# Minibinder design review: Agromyces DUF7882 domain-containing protein

The target is a DUF7882 domain-containing protein from Agromyces.

Target sequence: MGTLHVGRITRIDLPDIVLAHVHAVVIAKLRIHEPVLVGWISPEGHRDEVLVHPTMPVVVNYDADDRIGLVRDWLERLMRSANGVGGLQLTPEAIEELAAIGGTRVDAGAPAPAS

Starting binder: DRLFYAFVAARTPEERRDAARAFQDFAQELRDRAEAGEDLQIFFYDKRTDSFREVTLDQLPGIPEDLPEGVFILLAFDADGRQVGMIVVEVPPQ

Structure prediction before any mutation:
Amino acid sequence: MGTLHVGRITRIDLPDIVLAHVHAVVIAKLRIHEPVLVGWISPEGHRDEVLVHPTMPVVVNYDADDRIGLVRDWLERLMRSANGVGGLQLTPEAIEELAAIGGTRVDAGAPAPAS
Amino acid sequence: DRLFYAFVAARTPEERRDAARAFQDFAQELRDRAEAGEDLQIFFYDKRTDSFREVTLDQLPGIPEDLPEGVFILLAFDADGRQVGMIVVEVPPQ
Repeated sequence: MGTLHVGRITRIDLPDIVLAHVHAVVIAKLRIHEPVLVGWISPEGHRDEVLVHPTMPVVVNYDADDRIGLVRDWLERLMRSANGVGGLQLTPEAIEELAAIGGTRVDAGAPAPAS
Repeated sequence: DRLFYAFVAARTPEERRDAARAFQDFAQELRDRAEAGEDLQIFFYDKRTDSFREVTLDQLPGIPEDLPEGVFILLAFDADGRQVGMIVVEVPPQ
């Protein structure tokens, strides 16, 4: 499990593959000067949210030194969520879905569709 | 392993040419790192359509001087999924 830190008051535990995708999207939003709402479910089952403002530090800590391949479809879906009114919602279902796709990414040379 | 970030507004024809040069300089830095043996993933994001494309360095044609209105982002990551660079080009309405 890796950790997303926002400011000094928020910690969100995420699998490393999910963390990489979320970090990429959050940084892109902040670099275009847009705040991003990030929501998640705490380990205690509470619905928590943070508005990540461009002036806040964002730090990522990865758990392992494993290689991480980013998945285009997930970057796109996460960015669309981040651009929406509800923000980037990291529900357990979304996290499980992303982690499963990343963990089963075909490394046997199966072609990704060319765009 | 230093991150490269650039944000370029391209309102005038001169600013569009400057953005095209910055984009080319960024692409050349990525090519130089790949030639040095780094394993890179590169994505192109078009905010107009909320779409990402994964691209190779050979698939990056020169950025045309006639960029449409919009926000465009080139993102680069190393083999560990860590961002090594990013360039944002914003073309506002005239």

All structures and binding effects here are computed, and would need experiments to confirm them.

## Q41R

The model predicts impaired binding for Q41R. On strand 2 of the binder, Q41 rests against target loop residues G69 and L70 and hydrogen-bonds to the L70 backbone. Arginine keeps the L70 contacts but loses G69, which suggests that the shorter glutamine fits this loop more closely. The starting design remains the baseline.

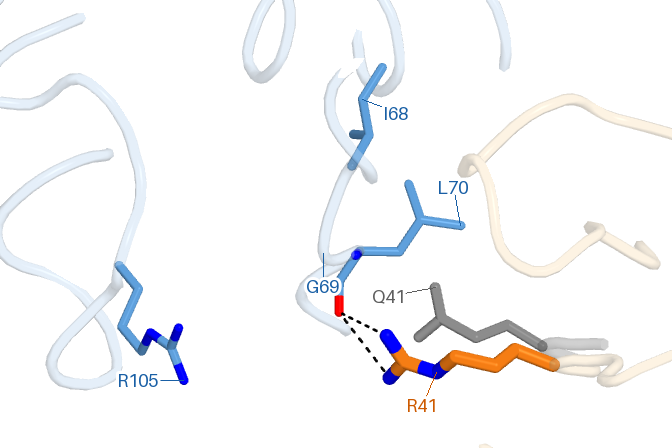
Q41R is shown with the old side chain in gray, the new one in orange, and target I68, G69 and L70 in blue. Each close-up shows one of several predicted models, with close polar atoms joined by dashes; the text goes by what most predictions agree on, which may be fewer bonds.

## Y45Q+R82N

If Y45Q+R82N is made, the binder is expected to bind far worse. Y45, on strand 2, lies against target M79 and hydrogen-bonds to target N83, while binder loop residue R82 leans on target Y62. The smaller amides may fall short of these partners, but the mutant cannot be placed reliably and neither swap can be singled out.

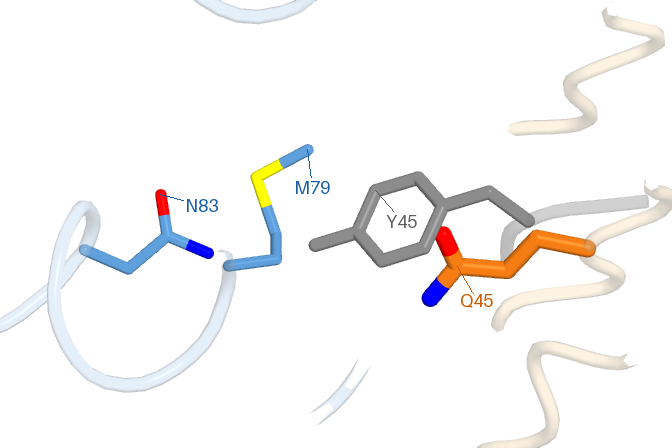
Y45Q is overlaid on the baseline pose beside target M79 and N83.

## F7D

Predicted binding after F7D is greatly improved, and this mutant becomes the baseline. F7, on binder strand 1, only grazes target R31, and D7 makes no consistent contact in this model, so direct contacts do not explain the gain. Possibly a negative charge suits the neighborhood of the arginine better than a little-used hydrophobic ring.

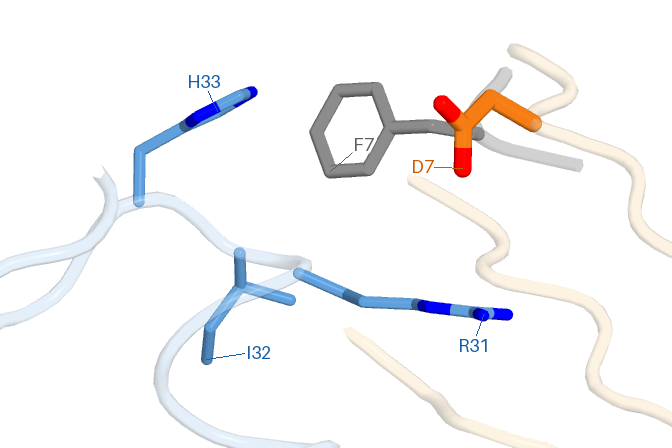
F7D is shown with target R31, I32 and H33.

## L3V+R82Y

For L3V+R82Y, the model reports severely impaired binding. Both positions lie in binder loops: in the baseline, L3 has no lasting contact with the target, and R82 just brushes target Y62 and D65. The mutant's placement is uncertain. Losing a positive charge near D65 could matter, although an effect of V3 cannot be excluded.

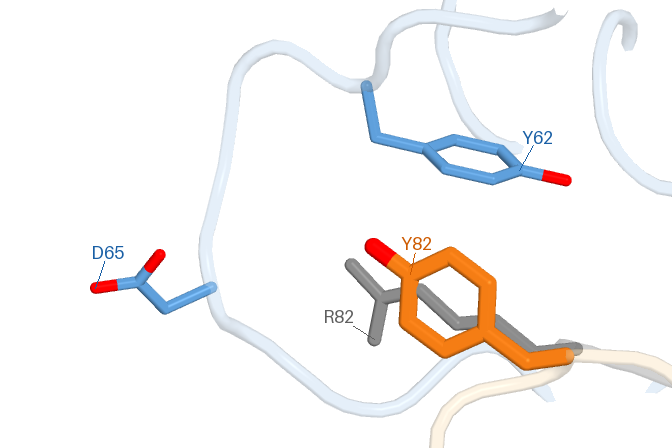
R82Y is shown with target Y62 and D65.

## K47G+L75K

With K47G+L75K, the binder is predicted to bind far worse. Its loop residue K47 lies against target I32 and forms a salt bridge with target E34, while its L75, on strand 4, lightly touches target A24 and A28. No dependable complex emerges for the mutant. Glycine cannot supply the salt bridge, and a lysine facing small nonpolar residues may be costly to strip of water, so either swap could be responsible.

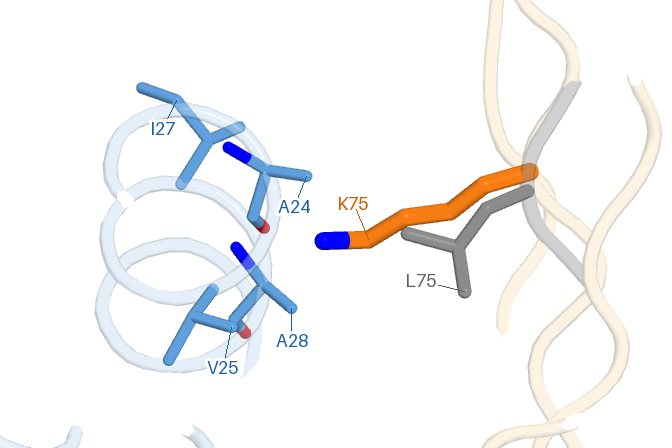
Binder L75K is overlaid on the baseline pose beside target A24, V25, I27 and A28.

## Y45L+D78N

Computed binding after Y45L+D78N is sharply reduced. Leucine at binder position 45 loses the hydrogen bond to target N83 and only skims target A28 and M79. In the binder loop, N78 gives up the faint contact that D78 has with target I68. Elsewhere, binder D50 shifts its packing from target R80 to M79, and new contacts with target R67 and Y62 do not make up the difference. The missing tyrosine is a plausible cause, though the pair does not isolate it.

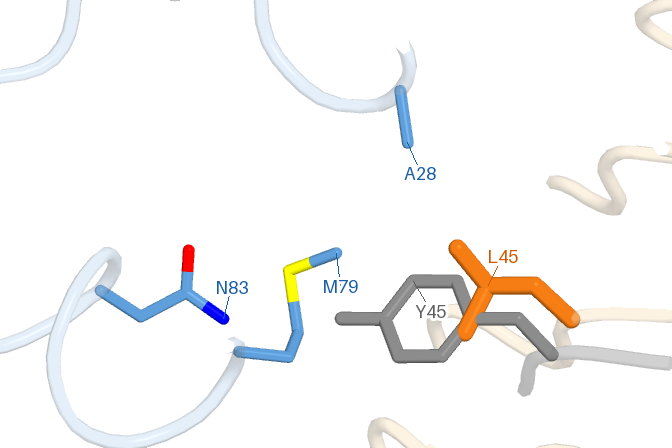
Y45L is shown with target A28, M79 and N83.

## F52R+M86Y

Model output for F52R+M86Y points to heavily impaired binding. On binder strand 3, F52 nestles among target R72, L75, E76 and M79. On strand 5, M86 covers I27, A28 and R31 of another target helix. The model finds no trustworthy arrangement for the mutant. Arginine may be repelled by target R72, and a rigid tyrosine may fit poorly where flexible methionine sits.

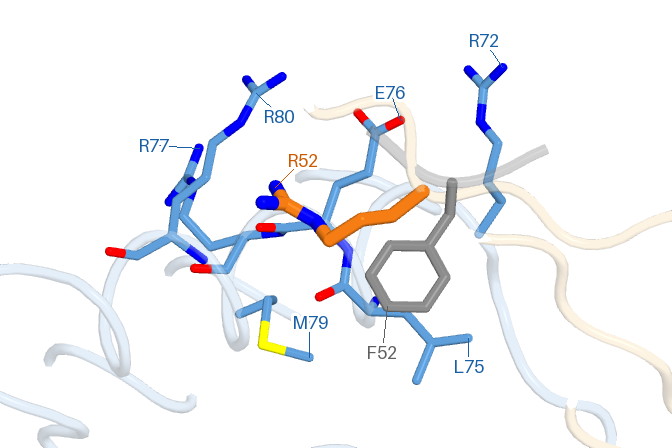
F52R is overlaid on the baseline pose beside target R72, L75, E76 and M79.

## Q41T+F52R

If Q41T+F52R is introduced, the binder is expected to bind much more weakly. Its position on the target is unresolved, so only the old contacts offer clues. Threonine may be too short to reach the target L70 backbone as Q41 does, and arginine replaces an aromatic ring beside hydrophobic target L75 and M79. Both mutants containing F52R fare badly, which casts suspicion on it, but each has another swap. The baseline still carries F7D alone.

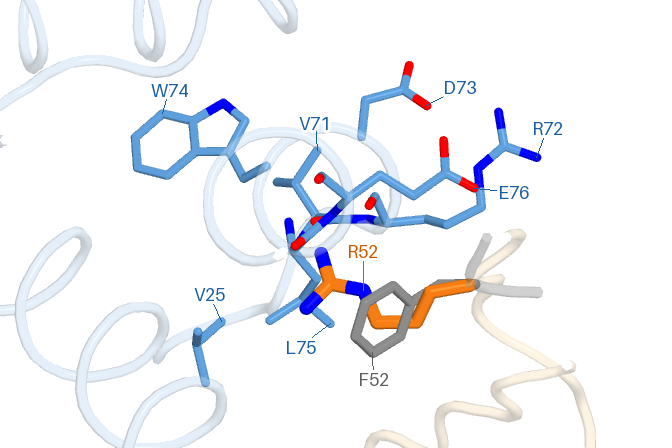
F52R is superimposed on the baseline pose with target V25, R72, L75 and E76.

## Y5E+D80H

Modelled binding after Y5E+D80H is improved, and both swaps join the baseline. On binder strand 1, E5 forms a salt bridge with target R31 in place of the tyrosine's packing. In the binder loop, D80 only skirts target D65 through I68, whereas H80 settles against D65 and D66. Both changes make electrostatic sense, since one brings an acid to an arginine and the other removes an acid from an acidic patch.

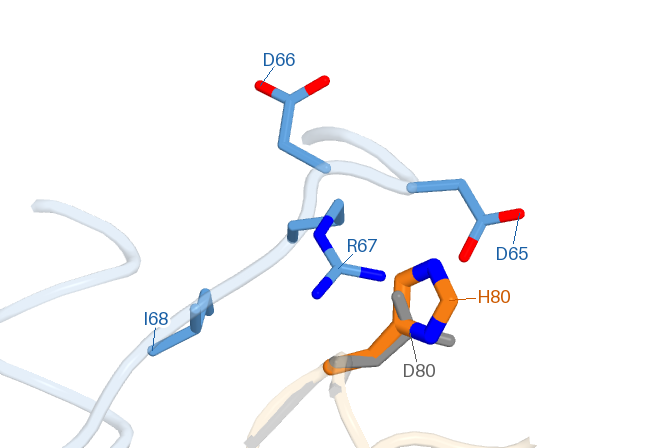
D80H is shown with target D65, D66, R67 and I68.

## S51T+H80N

The model gives essentially unaltered binding for S51T+H80N, so the baseline stays. On binder strand 3, S51 grazes target E76, and T51 remains peripheral while also brushing target R80. Binder N80 trades the histidine's packing for hydrogen bonds to the backbone of target D65 and D66. A backbone hydrogen bond appears between binder G81 and target I68, while another disappears between binder T49 and target R80. These exchanges may roughly cancel.

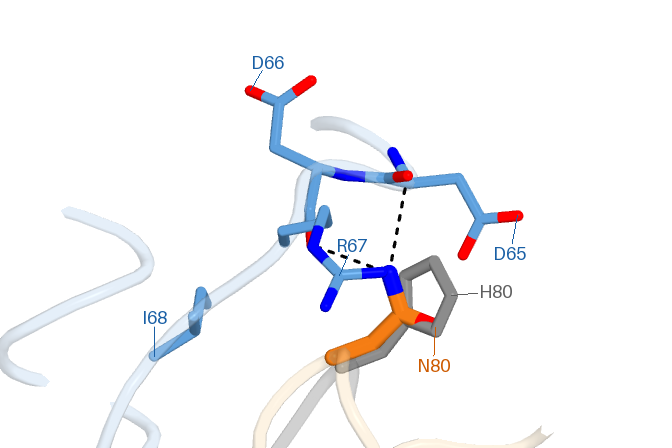
H80N is shown with target D65, D66, R67 and I68.

## E5Y+H80N

If E5Y+H80N is made, the binder is predicted to bind about equally well, and neither swap is kept. Binder Y5 returns to resting on target R31 without a salt bridge, and N80 hydrogen-bonds to the target D66 backbone. Binder F52 and G81 also gain contacts with target R72 and I68, respectively. Because this mutant matches the baseline with tyrosine restored, the earlier gain from Y5E+D80H may owe more to removing D80 than to adding E5.

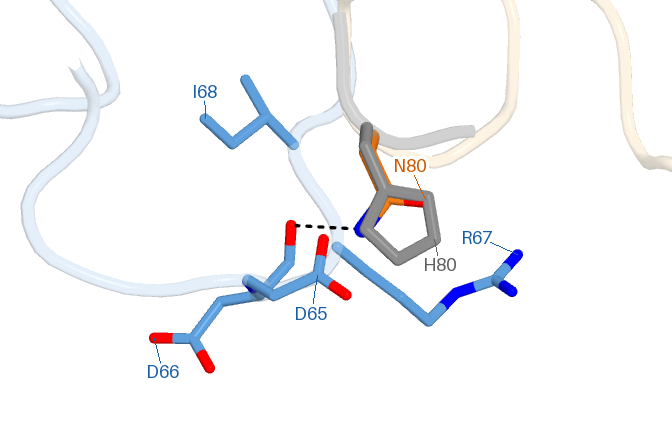
H80N appears alongside target residues D65 through I68.

## F52H+L75Q

Binding after F52H+L75Q is predicted to improve, and both swaps enter the baseline. Binder H52 preserves the phenylalanine's packing against target L75, E76 and M79, along with backbone hydrogen bonds to target R72 and E76. The binder's own L75 has only a glancing contact with target A28, whereas Q75 hydrogen-bonds to the backbone of target A24. That bond is an appealing explanation, but the swaps are not separated, and contacts around target R31 and R80 also shift.

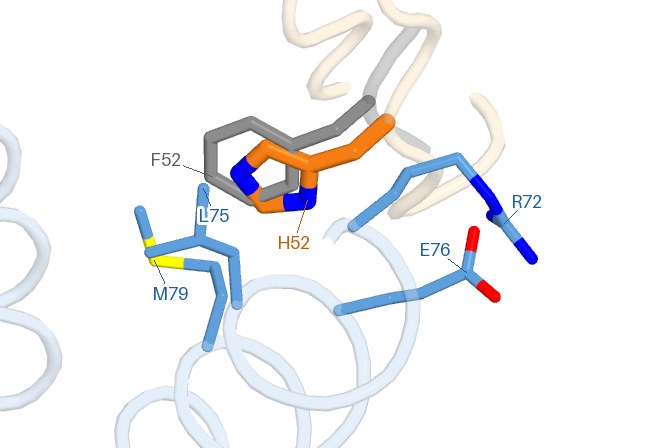
F52H is shown with target R72, L75, E76 and M79.

## H52Y

Model output for H52Y shows little change in binding, and histidine stays. Tyrosine keeps the same contacts and adds packing against target R72, while binder V88 picks up target R31. The extra contact brings no clear benefit, suggesting that this site accepts more than one kind of aromatic ring.

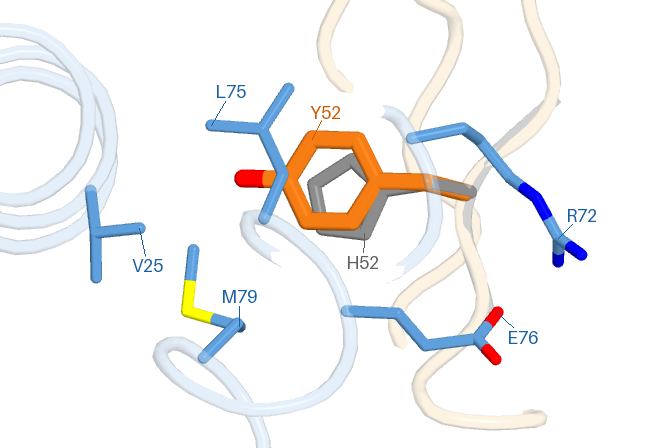
H52Y is shown with target V25, R72, L75, E76 and M79.

## Y45N

With Y45N, the binder is expected to bind far worse. Asparagine scarcely reaches target M79 and loses the hydrogen bond to target N83. Binder D50 gains contact with M79 but loses its backbone hydrogen bond to target R80. This lone swap ties the loss to position 45, where a polar group apparently is not enough without the reach and surface of the ring.

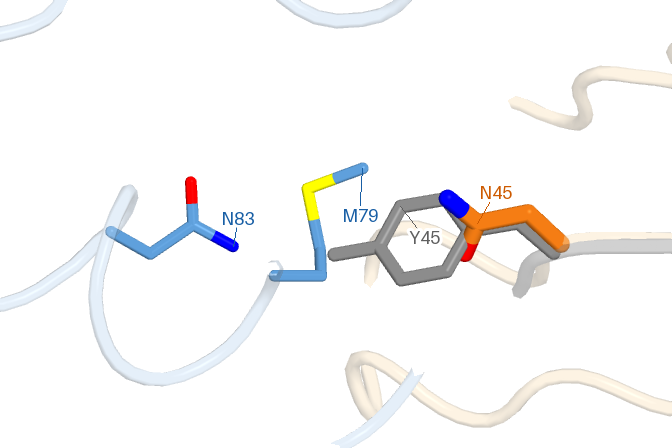
Y45N is shown with target M79 and N83.

## F43V+Y45W

Predicted binding after F43V+Y45W is greatly reduced. On binder strand 2, F43 spans target L70, R72 and L75, while valine retains only a slight touch on L75. Binder W45 lies against target L75, E76 and M79 but lacks the hydrogen bond to N83. Backbone hydrogen bonds from binder D50 to target R80 and from binder H52 to target R72 also vanish. The smaller valine may leave a gap, and the larger tryptophan may disturb strand 3.

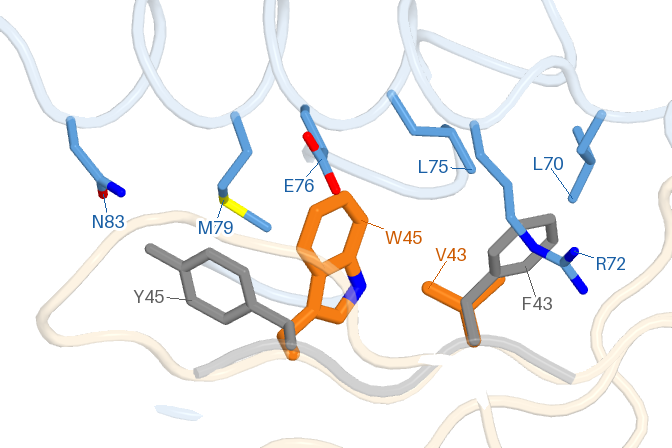
F43V+Y45W is shown with target L70, R72, L75, E76, M79 and N83.

## K47A+V88I

The model predicts strongly impaired binding for K47A+V88I. In the baseline, binder K47 and strand 5 residue V88 both contact target I32, and the lysine pairs with target E34. The mutant has no reliable docked structure. Alanine cannot form that salt bridge, and isoleucine may crowd I32. Together with K47G+L75K, this hints that the lysine matters, though it is never changed alone.

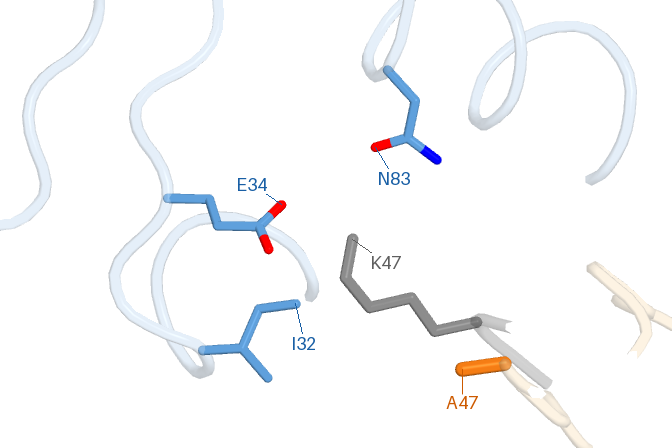
K47A is overlaid on the baseline pose beside target I32, E34 and N83.

## Y5E+F7D+F52H+L75Q+D80H

The best design overall carries these five swaps. Its interface is modelled with confidence, and it is predicted to bind far better than the starting binder.

Final binder: DRLFEADVAARTPEERRDAARAFQDFAQELRDRAEAGEDLQIFFYDKRTDSHREVTLDQLPGIPEDLPEGVFILQAFDAHGRQVGMIVVEVPPQ

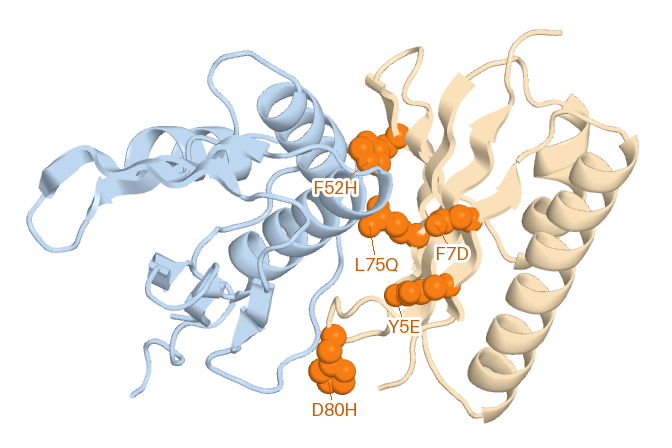
The final complex shows the target in pale blue and the binder in pale orange, with side chains that differ from the start as orange spheres.

The predictions favor aromatic side chains at binder positions 43, 45 and 52, facing the target's helical surface from R72 to N83. Tyrosine at 45 has the firmest support, combining packing against target M79 with a hydrogen bond to N83. Phenylalanine suits 43, and 52 accommodates histidine, tyrosine or phenylalanine. Against the target helix from A24 to I32, the modelled interface uses nonpolar binder residues I73, F77, M86 and V88, with Q75 reaching the A24 backbone.

Along the target loop, the predictions favor glutamine at binder position 41 for the L70 backbone, and neutral histidine or asparagine at 80 beside target D65 and D66. Binder A79 and G81 pair backbone to backbone with target I68. Complementary charges complete the final model: binder E5 and now also D7 form salt bridges with target R31, binder K47 with target E34, binder D39 with target R67, and binder R82 with target D65. Of these, D7 brings a large predicted gain on its own, whereas E5 appears dispensable.

The predictions argue against shortening binder Y45, placing arginine at 41 or leaving an acid at 80. Arginine at 52, lysine at 75, a small residue at 43 and replacement of K47 or R82 also look risky, though that evidence comes only from paired swaps.